# Nanobody substitutions against a DUF721 domain-containing protein

The target is a DUF721 domain-containing protein from Bacteroidota.

Target sequence: MTNKYISPTSRQPGTTTVKEAFDKLLQVYKLRGRFNETYLEAFWGRMMGQTIASRTTRLYVRDSVLYIELSSAPLRNELVNAKQKVIQLVNKEIGSEVITDVIFI

Starting nanobody, numbered sequentially along the chain: QLQLVESGGGLVQPGGSLRLSCEASGFTFELSAMYWYRQAPGKQRELVAFISPILISDYADSVKGRFTISRDNAKNTVYLQMNSLRPEDTAIYYCVTSDMEGGDLIRYWGKGTPVTVSS

Folding the sequences together gives this model.
């Protein structure tokens, strides 16, 4: 069975390069996961609680805006009134001011 | 190390009041929803109240209008003000939160504080 080490410039087997490359790719993937739908759903559930999370049908980020789709119009109206607090809490969780606005759909 | 320490329980007569406190540590309290649960003898644990970091809160129907949940993020403390207490409110009251561990959302329970409402 042939390894997929392919390039004339490929590094020698037995060094740390292959494992280190995979570890770095996993770190990049984990960082991408921070903005992935799965990460957003987990943090939203922790922050807002089970009752609010169960009425949230989708979360995504586009152009620095967090979109929150809700299955309850009364809940959506309550959250709109707390929009600025939600922006603050989300950016505190992320650790930087990445989100500039939140849209409740 | 996540910790939840309840206090304020005790013996009280029907119609009386108690204020429960839960001091929290080992997680980002200001970003987490907090819950009070209770378990009466021979019964299952039931949700009493919850509060989000943006102060959206809700209550079990059996306690609405009598109990108030609140939080103080500067003290990492959540409170349950219990008014117009009834014998049916007799239970162990638990402070509860969720936190991320290994990519999963895990529930954590305090040891509980007993409340007895009796003549």
């Amino acid at each position: 069975m042939t390894n997929k080490y392919i390039s004339p410039t490929s590094r020698q087997p037995g060094t740390t390069t292959v494992k280190e490359a995979f570890d770095k790719l996993l770190q990049v993937y984990k960082l991408r996961g921070r903005f992935n739908e799965t990460y957003l759903e987990a943090f939203w559930g922790r922050m807002m609680g089970q009752t609010i999370a169960s009425r949230t049908t989708r979360l995504y980020v586009r152009d620095s805006v967090l979109y929150i789709e809700l299955s309850s119009a009364p809940l959506r109206n309550e959250l709109v009134n707390a929009k600025q607090k939600v922006i603050q809490l989300v950016n505190k969780e992320i650790g930087s001011e990445v989100i500039t606005d939140v849209i409740f759909i | 190390q996540l910790q939840l320490v309840e206090s304020g329980g005790g013996l009280v007569q029907p119609g009386g009041s108690l204020r429960l406190s839960c001091e929290a540590s080992g997680f980002t309290f200001e970003l987490s929803a907090m819950y009070w649960y209770r378990q009466a003898p021979g019964k299952q644990r039931e949700l009493v109240a919850f509060i989000s970091p943006i102060l959206i809160s809700d209550y079990a129907d059996s306690v609405k209008g009598r109990f108030t949940i609140s939080r103080d993020n500067a003290k990492n403390t959540v409170y349950l003000q219990m008014n117009s207490l009834r014998p049916e409110d007799t239970a162990i009251y638990y402070c509860v939160t969720s936190d991320m561990e290994g990519g999963d959302l895990i529930r954590y329970w305090g040891k509980g504080t007993p409340v007895t409402v009796s003549s």

All structures and outcomes here come from computational prediction, not from an assay.

## CDR1 and the target stretch from Arg46 to Gln50

The design with threonine in place of Ser32, serine in place of Ala33 (both CDR1) and arginine in place of Ser98 (CDR3) is predicted to be affinity-lowering. In the starting nanobody, Ala33 makes a backbone-to-backbone hydrogen bond with target Arg46, which both serines only graze. The variant cannot be placed reliably on the target, and no single substitution can be blamed. The starting nanobody remains the current lead.

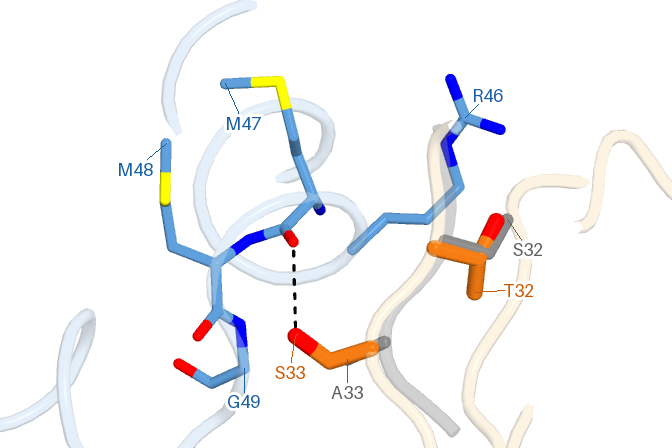
Serine in place of Ala33 and threonine in place of Ser32, with old side chains gray, new ones orange and target Arg46 to Gly49 blue. The close-ups each come from a single predicted structure, whose polar contacts are dashed; the description keeps to bonds found in a majority of the models.

Here tyrosine in place of Glu30, with arginine in place of both Ala33 and Tyr35, sharply lowers predicted binding. In the current lead, these CDR1 residues supply a salt bridge to target Lys92 and hydrogen bonds to the backbone of target Arg46 and Gln50. The design puts all of these at risk together and yields no dependable complex.

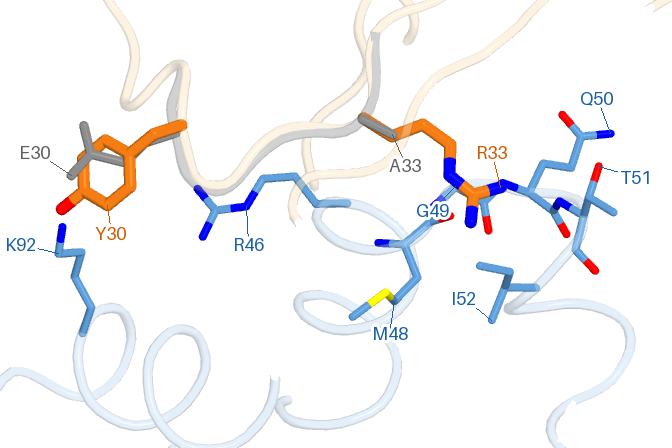
Tyrosine in place of Glu30 and arginine in place of Ala33, overlaid on the lead's pose near target Arg46, Gln50 and Lys92.

Predicted binding with glutamine in place of Ala33 alone is severely impaired. Alanine's bond to target Arg46 runs between backbones, so the two chains must approach closely. A longer side chain probably prevents that, although the variant's position is too uncertain to show it.

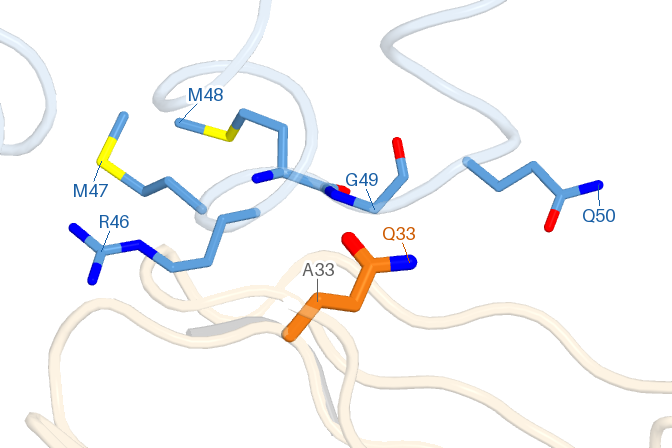
Glutamine in place of Ala33, overlaid on the lead's pose beside target Arg46 to Gln50.

For leucine in place of Tyr35, the computed effect is unfavorable for binding. Tyrosine hydrogen-bonds to the backbone of target Gln50, whereas leucine is shorter and has no hydroxyl. Losing that bond is a likely cause, but the new contacts are unresolved, and the current lead keeps its tyrosine.

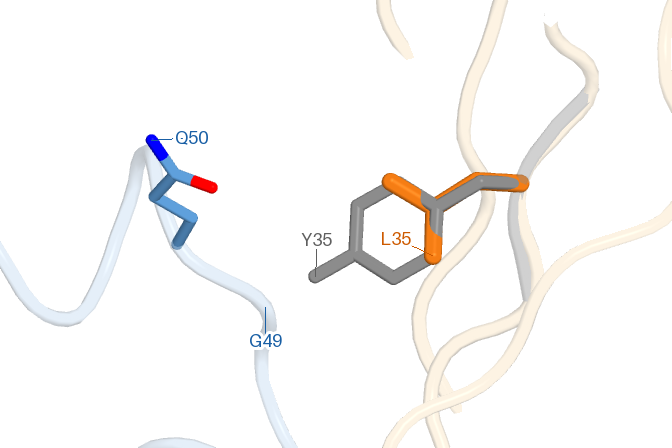
Leucine in place of Tyr35, overlaid on the lead's pose near target Gly49 and Gln50.

## CDR2, its neighboring loops and the surface around target Met48

The next design models phenylalanine in place of Ser52 in CDR2, and it appears to impair binding greatly. The small serine rests against target Met48, and no clear arrangement emerges once it is replaced. Aromatic rings often pair well with methionine, so the likely problem is a lack of room.

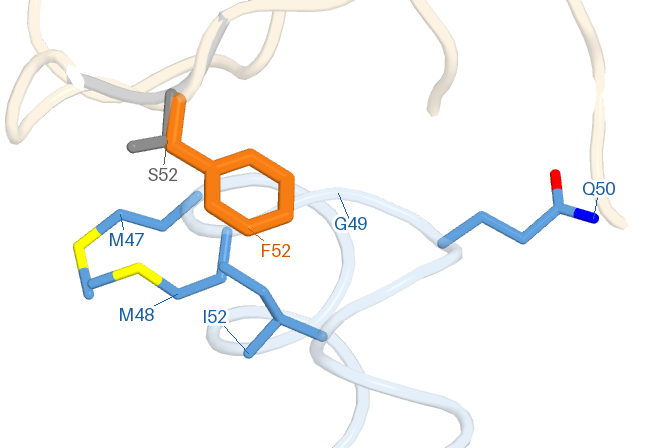
Phenylalanine in place of Ser52, overlaid on the lead's pose near target Met47, Met48 and Ile52.

If tyrosine in place of Leu31 (CDR1), phenylalanine in place of Ile54 (CDR2) and threonine in place of Arg107 (CDR3) are introduced, the predicted verdict is impairment. In the current lead, Leu31 lies against target Leu89, Lys92 and Glu93, Ile54 nestles among target Met48, Lys85, Val86 and Leu89, and Arg107 hydrogen-bonds to target Gln50. The new rings may crowd the helical surface, but the variant's placement is uncertain and the three effects cannot be separated.

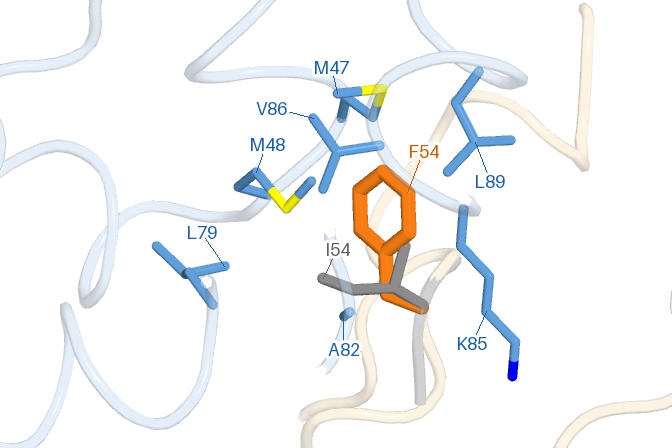
Phenylalanine in place of Ile54, overlaid on the lead's pose among target Met48, Lys85, Val86 and Leu89.

The design with arginine in place of Phe50 in CDR2 is computed to be affinity-lowering. Phenylalanine covers target Thr51, while the arginine's contacts cannot be established. A flexible, charged side chain is plausibly a poor replacement for a flat nonpolar face, since shielding a charge from water is costly.

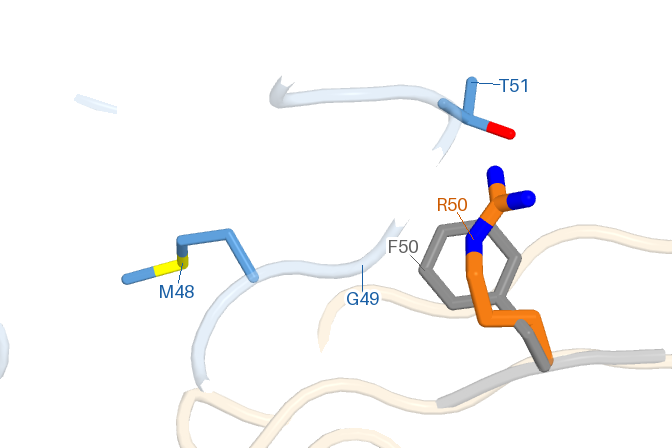
Arginine in place of Phe50, overlaid on the lead's pose near target Met48, Gly49 and Thr51.

Here glycine in place of Ser32, valine in place of Ala33 and leucine in place of Arg107 greatly lower expected binding. The original residues brush target Met47 and bond to target Arg46 and Gln50; the replacements give no trustworthy complex. Crowding by the branched valine would fit the glutamine result at position 33, though the other substitutions may contribute. The starting nanobody is still the current lead.

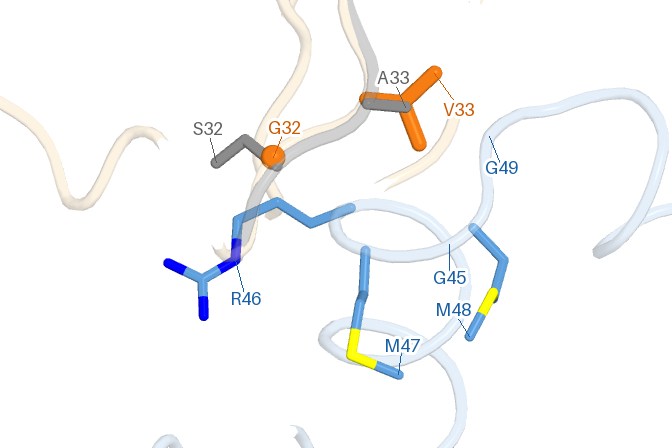
Valine in place of Ala33 and glycine in place of Ser32, overlaid on the lead's pose beside target Gly45 to Gly49.

## Contacts along the target from Ala42 to Gln50

Predicted binding with isoleucine in place of Met100 in CDR3 is improved. Methionine contacts target Ala42, and isoleucine keeps that contact while also reaching target Phe43. The branched, less flexible side chain seems to fit this nonpolar helical patch more snugly. This design becomes the current lead.

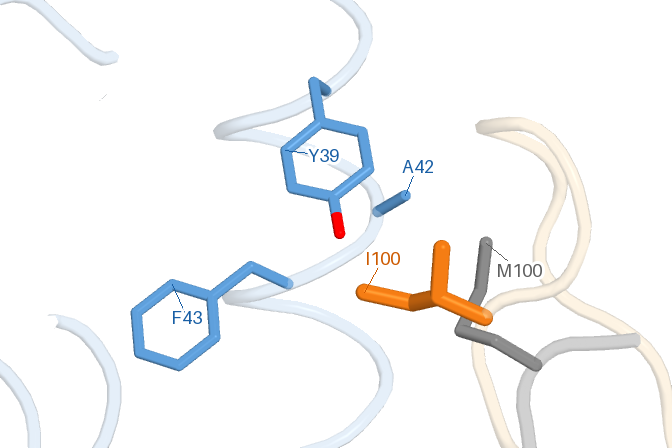
Isoleucine in place of Met100, with target Tyr39, Ala42 and Phe43.

For alanine in place of Pro53 in CDR2, the computed effect is strongly favorable for binding. Proline sits against target Met47 and Leu89 but has no backbone NH to donate. Alanine stays against Met47 and forms a backbone-to-backbone hydrogen bond with it, while the Leu89 contact and a backbone bond from binder Ala33 to Met47 are lost. Freeing the NH probably explains the gain, and Ala53 joins Ile100 in the current lead.

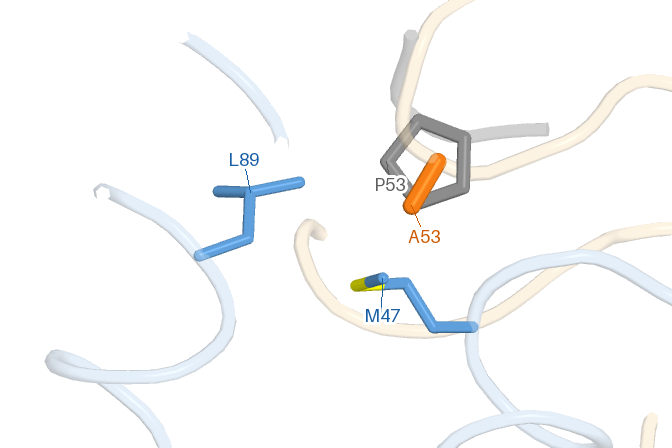
Alanine in place of Pro53, with target Met47 and Leu89.

What is modeled next is asparagine in place of Ala33, and it appears to impair binding severely. Alanine still holds its backbone bond to target Arg46 in the current lead, whereas the variant finds no convincing fit. Even a compact amide seems too bulky here.

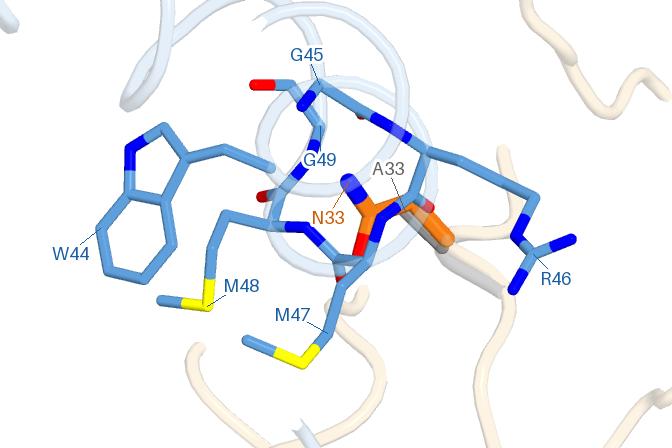
Asparagine in place of Ala33, overlaid on the lead's pose beside target Trp44 to Gly49.

If glutamate is introduced in place of Arg107, the predicted verdict is essentially no change. In the current lead, this CDR3 arginine only skims target Gln50, and glutamate does the same. Tolerance of a charge reversal suggests that the position contributes little. The substitution is not carried forward.

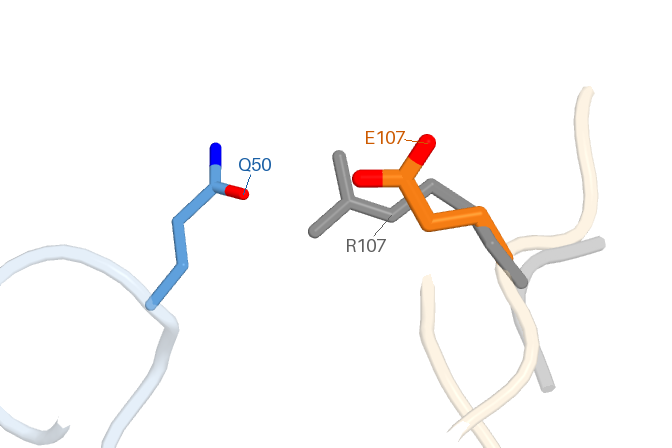
Glutamate in place of Arg107, with target Gln50.

## The target helices bearing Lys92 and Arg46

The design with tryptophan in place of Glu30 in CDR1 is predicted to be strongly affinity-lowering. Tryptophan lies against target Leu89 and Lys92 but cannot keep glutamate's salt bridge to that lysine. Nearby, binder Leu31 trades target Lys92 for Phe43, and binder Ile54 loses target Val86. Added nonpolar contact apparently does not repay the lost charge pair and shifted packing.

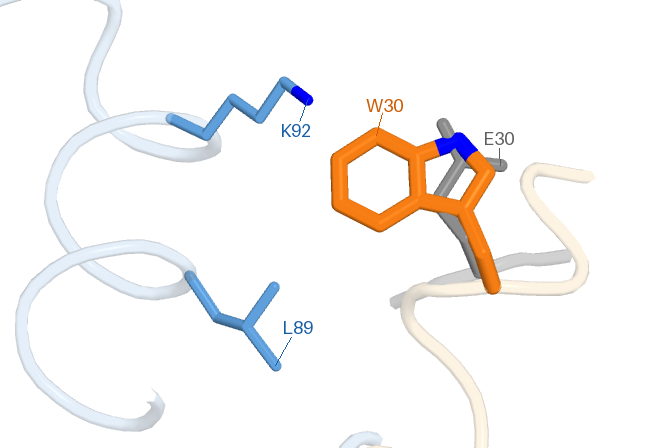
Tryptophan in place of Glu30, with target Leu89 and Lys92.

Here glutamate in place of Leu31, valine in place of Ile54 and glutamate in place of Ser98 raise predicted binding. Binder position 31 gives up its packing against target Leu89, Lys92 and Glu93 for contact with Phe43 and a salt bridge to Arg46, although it sits near the like charge of Glu93. Val54 keeps target Met48 and Lys85 and exchanges Val86 for Ala82. Where Ser98 only grazes target Arg46, Glu98 lies against target Gln50 and hydrogen-bonds to it. Binder Glu30 loses its packing on target Lys92 but retains the salt bridge.

The new polar contacts may outweigh the losses, but no substitution is tested alone. All three pass into the current lead.

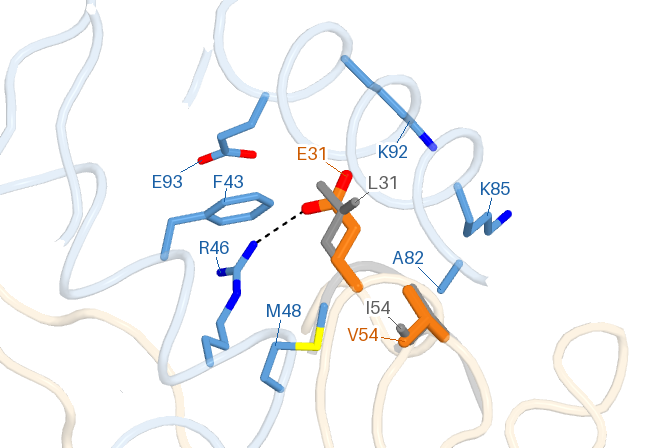
Valine in place of Ile54 and glutamate in place of Leu31, with target Phe43, Arg46, Met48, Ala82, Lys85, Lys92 and Glu93.

Predicted binding with tyrosine in place of Ser52 is greatly impaired. Serine still abuts target Met48 in the current lead, and the tyrosine variant has no well-defined placement. As with phenylalanine, the ring is probably too large, and retaining a hydroxyl does not compensate.

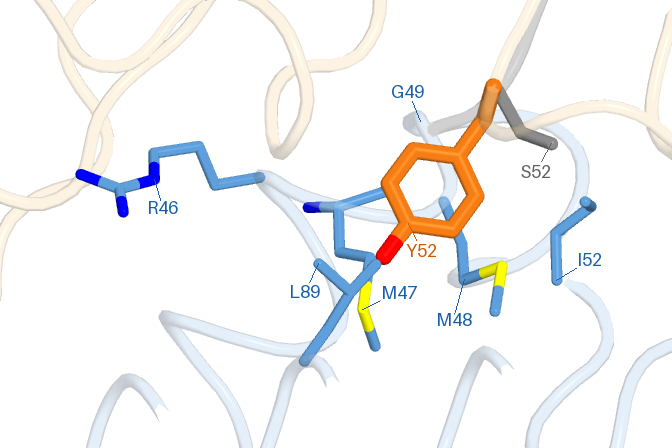
Tyrosine in place of Ser52, overlaid on the lead's pose near target Met47, Met48 and Ile52.

For lysine in place of Ala33, the computed effect is strongly unfavorable for binding. Whether the backbone bond to target Arg46 survives cannot be judged from the uncertain complex. Repulsion from that arginine may contribute, but uncharged replacements also fare poorly, so size is the simpler inference. The current lead keeps Ala33.

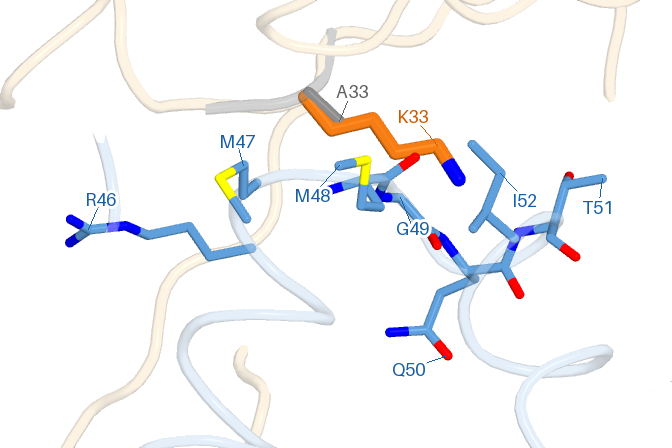
Lysine in place of Ala33, overlaid on the lead's pose beside target Arg46 to Ile52.

## The whole interface

The best design overall carries Glu31, Ala53, Val54, Glu98 and Ile100. It is predicted to bind far better than the starting nanobody, and its interface is modeled with confidence.

Final sequence: QLQLVESGGGLVQPGGSLRLSCEASGFTFEESAMYWYRQAPGKQRELVAFISAVLISDYADSVKGRFTISRDNAKNTVYLQMNSLRPEDTAIYYCVTEDIEGGDLIRYWGKGTPVTVSS

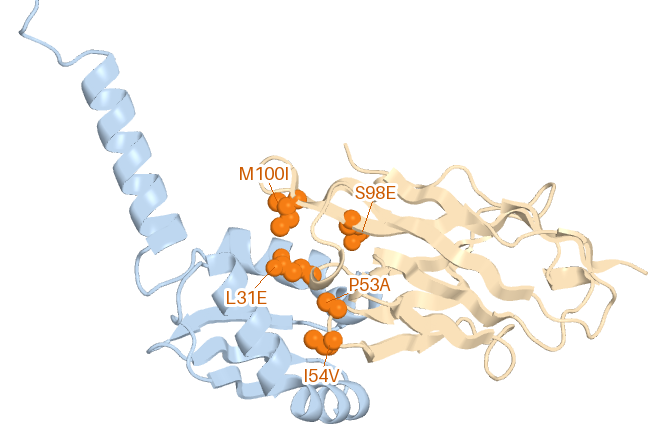
The final complex, with the target pale blue, the nanobody pale orange and side chains that differ from the start as orange spheres.

The predictions favor a binder whose backbone comes close to target Arg46, Met47 and Met48. That means alanine at binder position 33, a small residue such as serine at 52, and alanine, with its free backbone NH, at 53.

Around this center, they favor nonpolar packing: Ile100 against target Tyr39, Ala42 and Phe43, Phe50 against target Thr51 and Ile52, and a compact aliphatic residue at 54 beside target Met48. The favored polar contacts are Tyr35 to the backbone of target Gln50 and Glu30 to target Lys92. Glu31 and Glu98, facing target Arg46 and Gln50, are supported only as a set with Val54. Binder Asp99 also forms a salt bridge with target Arg46, and binder Ile56 and Leu105 add packing, but these three are never varied. Position 107 accepts either charge.

The predictions argue against larger side chains at binder position 33, aromatic rings at 52, proline at 53 and arginine at 50, and against trading the polar contacts of Glu30 or Tyr35 for hydrophobic side chains.